# A minibinder against a helix and strand of the methyltransferase RsmD

A glycine, set in a helix among alanines, left a shallow, open patch on the target, the bacterial 16S rRNA methyltransferase RsmD. A β-strand ran alongside, and a 67-residue minibinder was designed to cover both. All structures and binding effects described here came from computation, not experiment.

Target: MRIVAGRHRGRRLRAPAGQATRPTADRVREALFSMLGSVHGQRVLDLFAGTGALGLEAVSRGAAAAVFVERSAPALAALGANVQALGLNPEQAEIRAQTVRAALRRARERGETYDLVLVDPPYGQASALGGELSDALPALLGPGARVVTESDRHAPIELALPVVLTRRYGDTVIAIHHPPGDPAPR

Starting binder: MLTKEEREALRNRLLKEFDEDFKKKKDPEERLKLLILFMKFVGFTYNPKTGTFRNSTPEELREIYGR

Backbone model:
Amino acid sequence: MRIVAGRHRGRRLRAPAGQATRPTADRVREALFSMLGSVHGQRVLDLFAGTGALGLEAVSRGAAAAVFVERSAPALAALGANVQALGLNPEQAEIRAQTVRAALRRARERGETYDLVLVDPPYGQASALGGELSDALPALLGPGARVVTESDRHAPIELALPVVLTRRYGDTVIAIHHPPGDPAPR
Amino acid sequence: MLTKEEREALRNRLLKEFDEDFKKKKDPEERLKLLILFMKFVGFTYNPKTGTFRNSTPEELREIYGR
């Protein structure tokens, strides 16, 4: 698995132990960021960080900072190693070793807002998450924010947020949402 | 003072050792302690109140590596 573009293009990312080092298609990440356009200066929340591939791609492409939510110790270790390998400034990456529910609750209590929220849960969690995320995310979205979901087409993540764009890559569905009440997408 | 390549090699070795030790431990508290120790060596300090890892200060890094 490699960073596709930006300042850290070509950098290899370490995977957690016990997972095959099969890249989930670099094409899917390339397509996702092509659909997003510029992420320059944006504050990113990566809710199911894993190795950090999505959040680190955003930082490589010019995002100001990424907050990584992950609770699995093997994933956190790989994530920490990957963040440090890129030599990021301290403000560019924060790792929250929390459940998504706890992380979202604390983010709301702290009044945090984000410009880009990345939602790529492991298989089997998608249907249980849609309602909770739909309730929690609006308070965390800054003006013009986007929420990106990546899910299996047979079990898609469904958010109660306006959909801007949906695209399929084989069995993978990528959807981009924006906050409730925001103007129609560009 | 380690070079960039030497730091990267050390991180890779430490990650492999973490993965091997993690497989041997089944107790969740021991697994968390192992993670906290590994993250400390790669440059993150754990905050147990928030469950977050922040970048270690230069002073904290010196205490770990003796300089």

In the starting model, the binder's first two helices lay over the target helix around A77 and G80. Binder F44 reached across to target I95, and binder G51 and F53 paired through their backbones with target A97 and I95. Each variant was made from the best binder so far, the template, and compared with it.

1. With R11→Q, L15→E and T52→K, the binder was predicted to end up binding far worse. Binder R11 had rested on target Q84 and A85, L15 on target R14 and A77, and T52 on target R96. The variant had no reliable docked position, so new contacts could not be assigned. A carboxylate over an alanine, or a lysine beside an arginine, may have been costly.

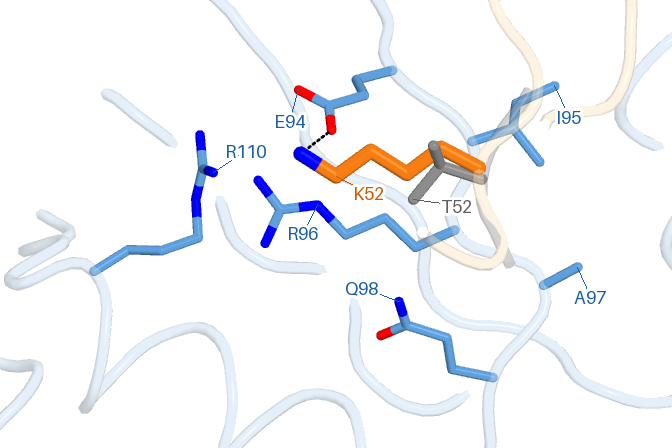
T52→K near target E94, R96 and Q98, with the old side chain gray, the new one orange and target residues blue. Throughout, dashed lines are the polar contacts of just the one model drawn; only those that persist from model to model count as bonds in the text.

2. The complex bearing R11→E, N12→R and F44→M was predicted to be much looser than the template's. Binder E11 formed a salt bridge with target R14, but R12 put a positive charge beside that arginine, where N12 had made a hydrogen bond. M44 kept the phenylalanine's contacts with target G80, V83 and I95 but not Q84, and binder N55 also lost its bond to Q84. Repulsion and poorer packing plausibly outweighed the salt bridge.

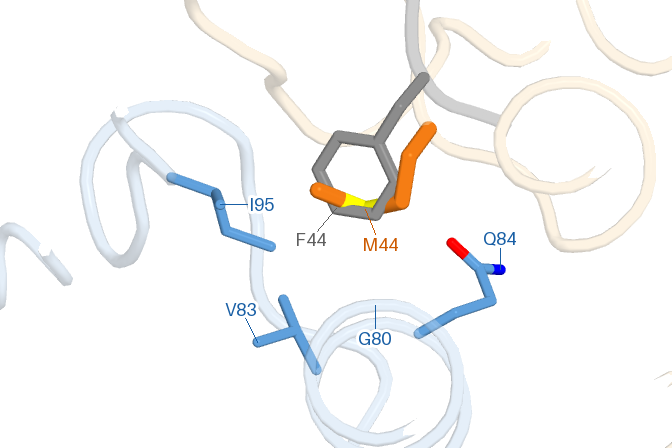
F44→M with target G80, V83, Q84 and I95.

3. As a result of F22→I and L35→H, much of the predicted affinity was lost. Binder F22 had covered target A73 and P74, and L35 had covered A73, L76 and A77. The binder now settled differently, with I22 making no lasting contact and H35 hydrogen-bonding to target S34 and Y169. A shorter side chain and a polar ring probably suited the original nonpolar patch poorly.

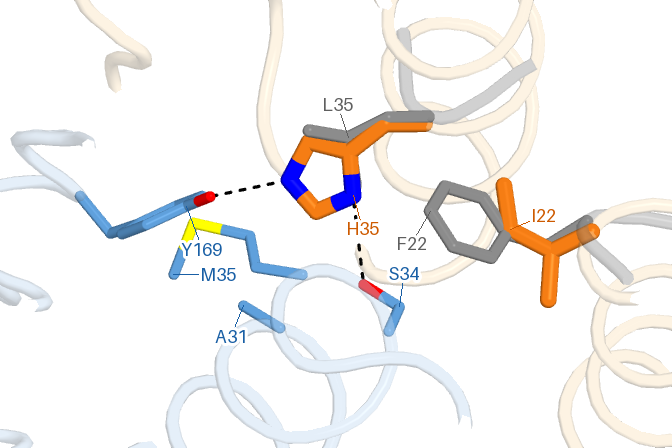
L35→H and F22→I, with the old binder laid onto the new pose near target A31, S34, M35 and Y169.

4. Introduced into the template, D19→V, G51→F and N55→M produced essentially no net change in predicted binding. Binder V19 touched target A17 as the aspartate had, and F51 kept the backbone pairing with target A97 while reaching R106. M55 gave up hydrogen bonds to target Q84 and the P90 backbone for broader contact with V83, L88, N89, P90 and A93. Added packing may have balanced the lost bonds. The template was retained.

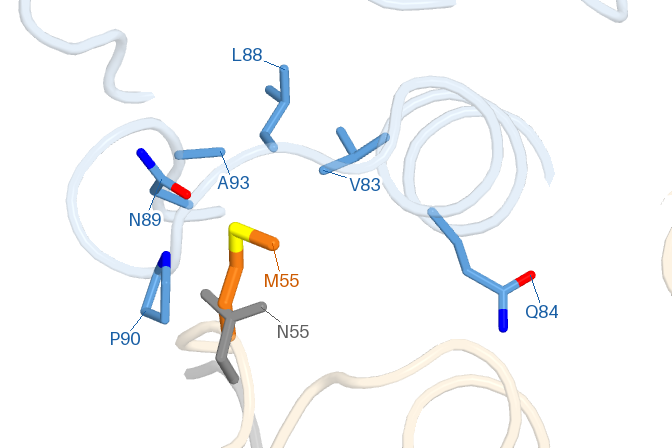
N55→M with target V83, Q84, L88, N89, P90 and A93.

5. Predicted binding after L35→V and F53→L was far weaker, and the binder's placement became uncertain. Both mutations preserved hydrophobicity but removed bulk, one over target A73, L76 and A77, the other over target I95 and A97. Reach and shape may therefore have mattered in addition to nonpolar character.

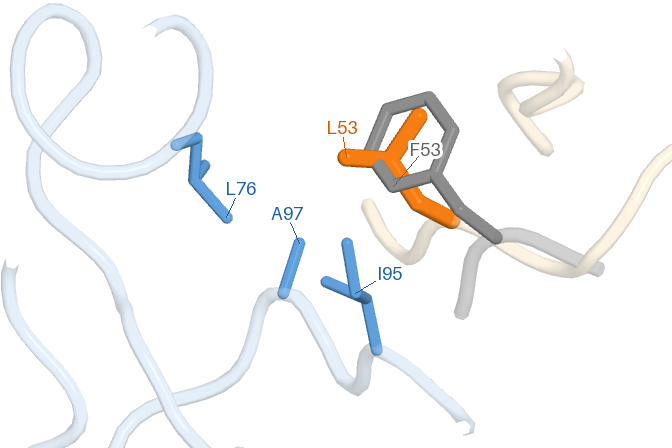
F53→L with target L76, I95 and A97.

6. As for N12→Y and F44→V, the binder was expected to bind far worse, and no dependable complex emerged. Binder N12 had hydrogen-bonded to target R14, while F44 had stretched from G80, V83 and Q84 on the target helix to I95 on the strand. Valine was probably too short for that span, although the bulky tyrosine could also have interfered.

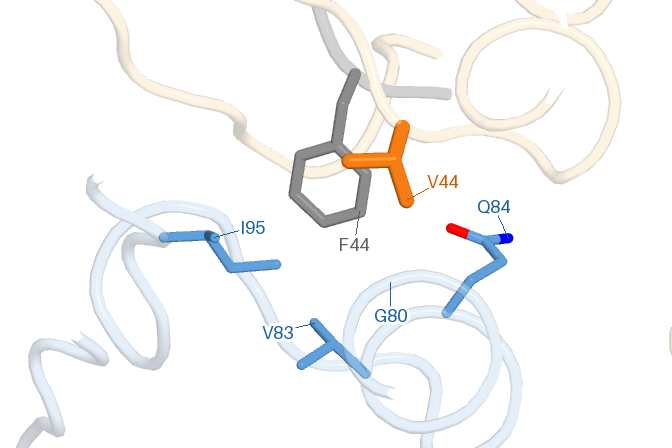
F44→V with target G80, V83, Q84 and I95.

7. The complex bearing R11→K, N12→D and N47→D was likely looser than the template's, according to the model. Binder K11 hydrogen-bonded to target Q84, replacing the arginine's packing on Q84 and A85. D12 formed a salt bridge with target R14, and position 47 remained out of steady contact. Meanwhile, binder N55 lost its bonds to target Q84 and the P90 backbone. Exposed ion pairs compete with water, and this one may have been worth too little to cover the losses.

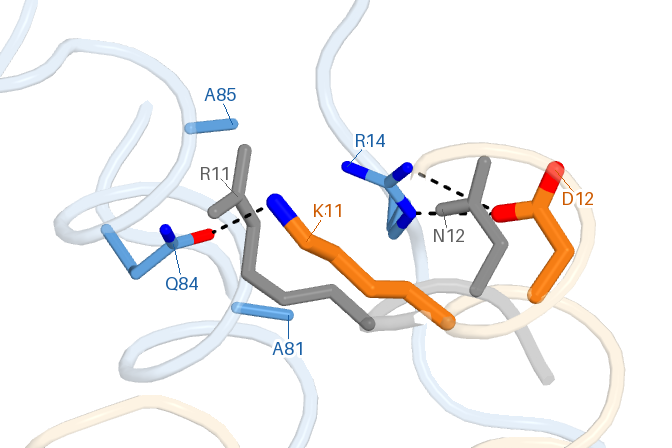
R11→K and N12→D with target R14, A81, Q84 and A85.

8. N12→Q, G51→Q and F53→Q resulted in a large loss of predicted affinity and left the binding mode unresolved. The first lengthened the binder's partner for target R14, and the others altered the residues paired with the target strand. Position 51 had accepted phenylalanine in variant 4, so suspicion fell more on putting a polar amide at 53, where a ring had covered target I95 and A97.

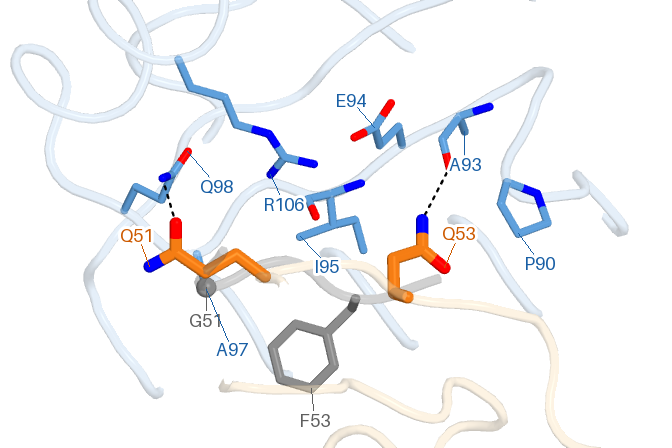
F53→Q and G51→Q with target I95, A97, Q98, R106 and their neighbors.

9. Introduced together, N12→Y and F53→L produced a large predicted loss in binding, with no trustworthy pose. The template's amide facing target R14 and its ring on target I95 and A97 were both gone. Each mutation had already appeared in a much weaker variant, but never alone, so their shares could not be separated.

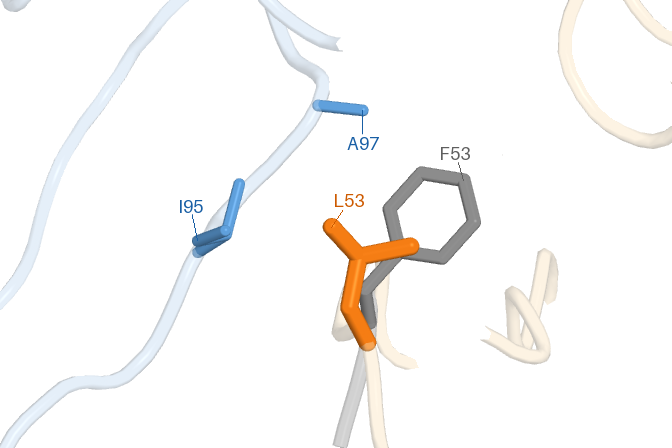
F53→L with target I95 and A97.

10. Binding after R11→F, G43→N and F53→I was computed to be far weaker, and the binder could not be placed with confidence. Binder R11 had lain against target Q84 and A85, while G43, in a loop, had only grazed Q84. Losing glycine may have strained that loop, and isoleucine, like leucine, may have fitted target I95 and A97 less well than a flat ring.

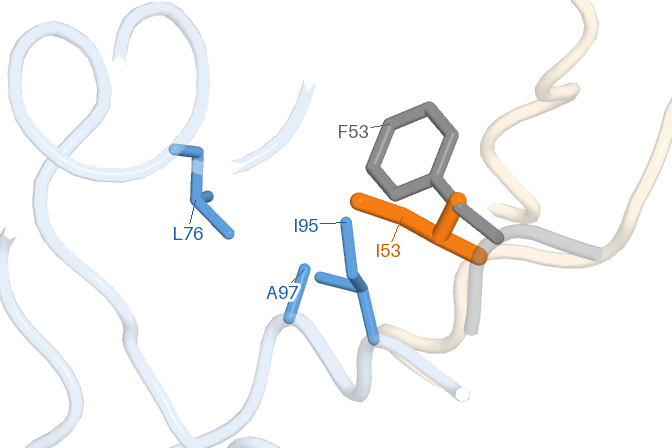
F53→I with target L76, I95 and A97.

11. With K23→P, K49→E and I64→V, the binder was predicted to bind worse. None of these positions held a steady target contact before or after, so direct contacts did not explain the result. Proline in the first helix may have disturbed the fold. Elsewhere, binder F53 lost its packing on target I95, and F44 and N55 lost contact with target Q84, although binder R11, F38 and V42 gained contacts along the target helix.

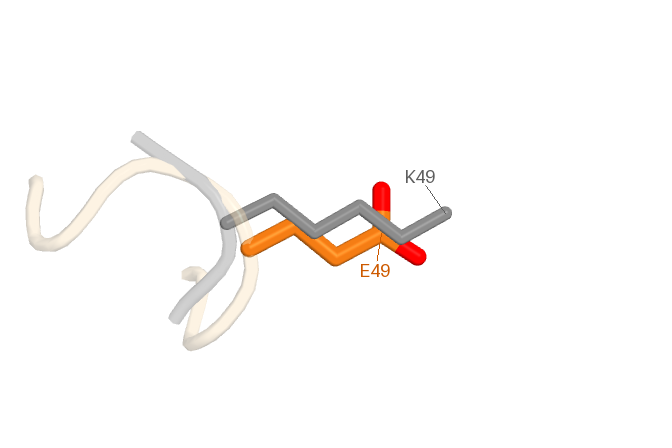
K49→E, with no target residue close enough to be drawn.

12. The complex bearing R11→E, F22→H and F44→T was expected to be far looser, and its geometry was uncertain. Besides reversing the charge beside target Q84 and A85, the variant replaced the binder's phenyl rings over target A73 and P74 and over G80, V83 and I95. Smaller, more polar groups would be expected to cover those surfaces poorly.

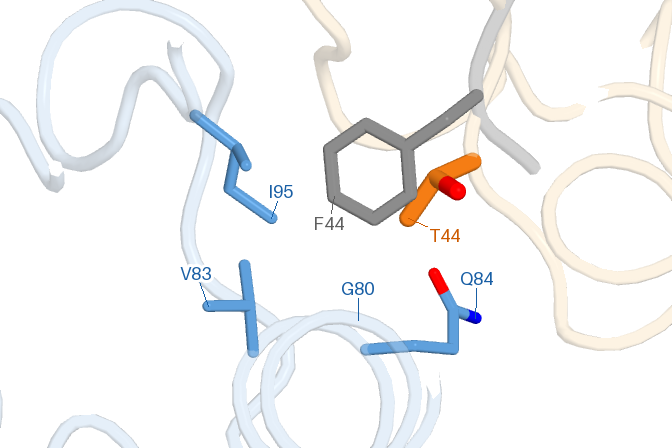
F44→T with target G80, V83, Q84 and I95.

13. As a result of M39→T and T52→V, predicted affinity fell steeply, and no convincing arrangement was found. Binder M39 had lain on target G80, and T52 on target R96. Valine is nearly the shape of threonine and suits a strand, so the likelier cause lay at 39, where a short, branched residue might neither reach the glycine nor favor the binder's helix.

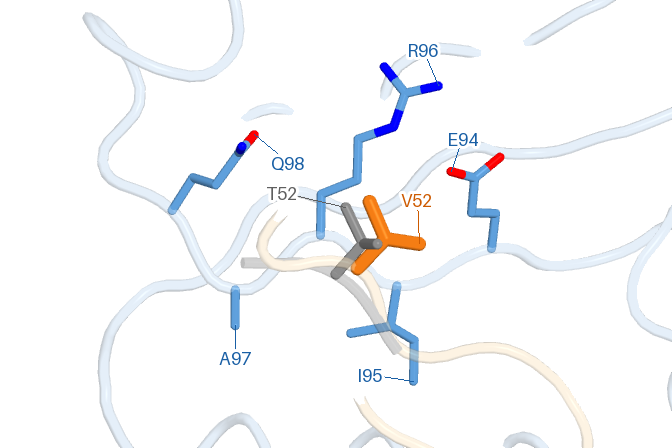
T52→V with target E94, I95, R96, A97 and Q98.

14. Introduced into the template, V42→I and E63→A produced a gain in predicted binding. Binder V42 had only brushed target Q84, whereas I42 packed against G80 and Q84 and hydrogen-bonded to Q84 through its backbone. The extra carbon plausibly filled space left open by the glycine. Position 63 made no steady contact in either form, which pointed to I42 without proving it responsible. This variant became the template.

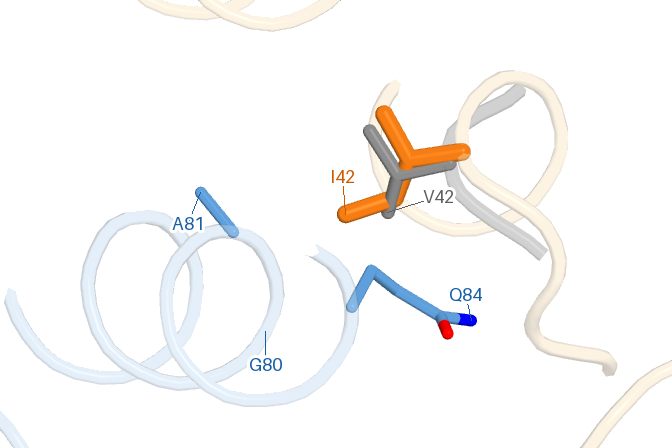
V42→I with target G80, A81 and Q84.

15. Predicted binding after D19→Y, T52→I and N55→F was stronger. Binder D19 had touched only target A17, but Y19 lay against P16, A17 and P74 and hydrogen-bonded to the backbone of P74 and A78. I52 added target E94 to the existing contact with R96. N55, which in this template touched only target P90, gave way to a ring covering V83, Q84, P90 and A93. Since V19 and M55 had accompanied no gain in variant 4, aromatic bulk and the tyrosine hydroxyl may have mattered, though no mutation was isolated. All three were carried into the new template.

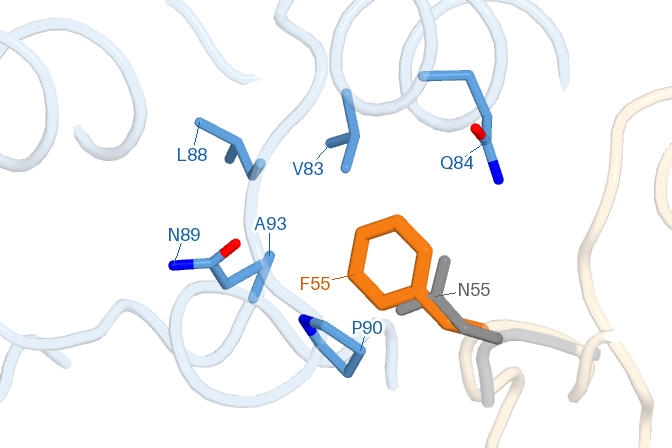
N55→F with target V83, Q84, L88, N89, P90 and A93.

16. As for R11→K and F53→H, the binder was computed to bind far worse, with no well-defined position on the target. Binder R11 had by then been covering target A81 as well as Q84 and A85. Lysine had accompanied a milder loss in variant 7, suggesting that histidine, though aromatic, was too small or polar for target I95 and A97.

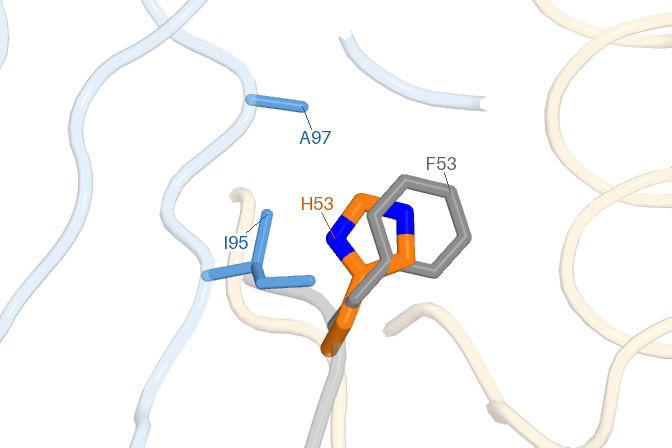
F53→H with target I95 and A97.

17. The complex bearing L15→Q, M39→L and I52→P was predicted to be much looser than the template's, and its structure remained in doubt. Binder L15 had packed against target R14 and A77, M39 against G80, and I52 against E94 and R96. Proline probably distorted the binder strand between the pairing residues 51 and 53, although a polar group at 15 or branching at 39 could have contributed.

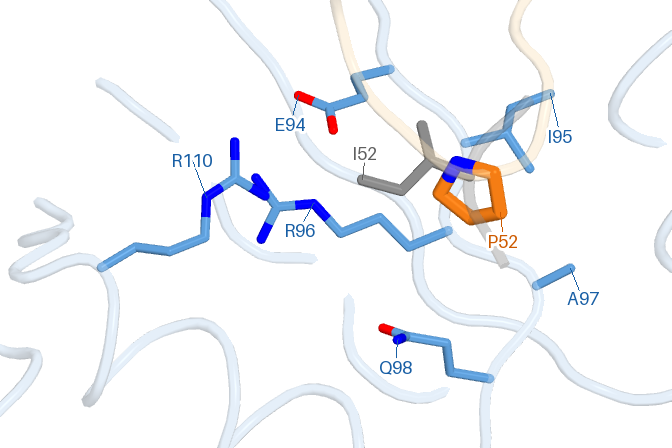
I52→P with target E94, I95, R96, A97 and Q98.

The best design was variant 15, which differed from the start by D19→Y, V42→I, T52→I, N55→F and E63→A. Its interface was modelled with confidence, and its predicted binding was far better than that of the starting binder.

Final binder: MLTKEEREALRNRLLKEFYEDFKKKKDPEERLKLLILFMKFIGFTYNPKTGIFRFSTPEELRAIYGR

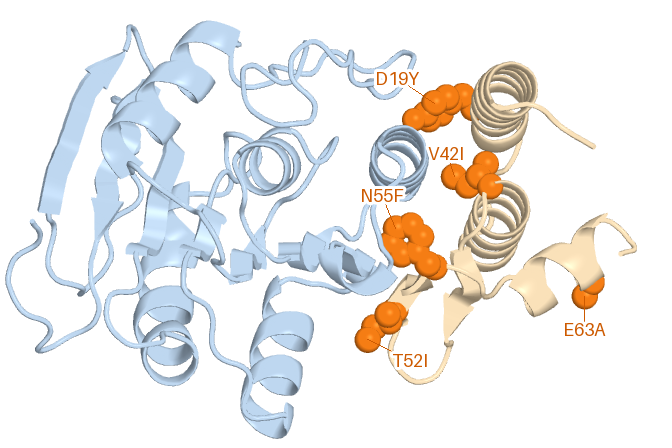
The final complex, with the target pale blue, the binder pale orange and the side chains that differ from the start as orange spheres.

The predictions favored close nonpolar coverage of this target's helix, by binder L15, F18, F22, L35 and F38 around target A73 to A77, and by M39 and I42 over target G80. They favored phenylalanine at binder 44 and 53 against target I95, with backbone pairing intact at 51 and 53. At the rim, the preferred binder offered Y19 to target P16, A17 and P74, I52 to E94 and R96, and F55 to V83, P90 and A93, while keeping R11 along Q84 and A85 and N12 beside R14. Because mutations always came in groups, these preferences remained inferences. The predictions argued against smaller or more polar residues in the hydrophobic center, proline in the binder's first helix or pairing strand, and trading packing for a salt bridge to target R14.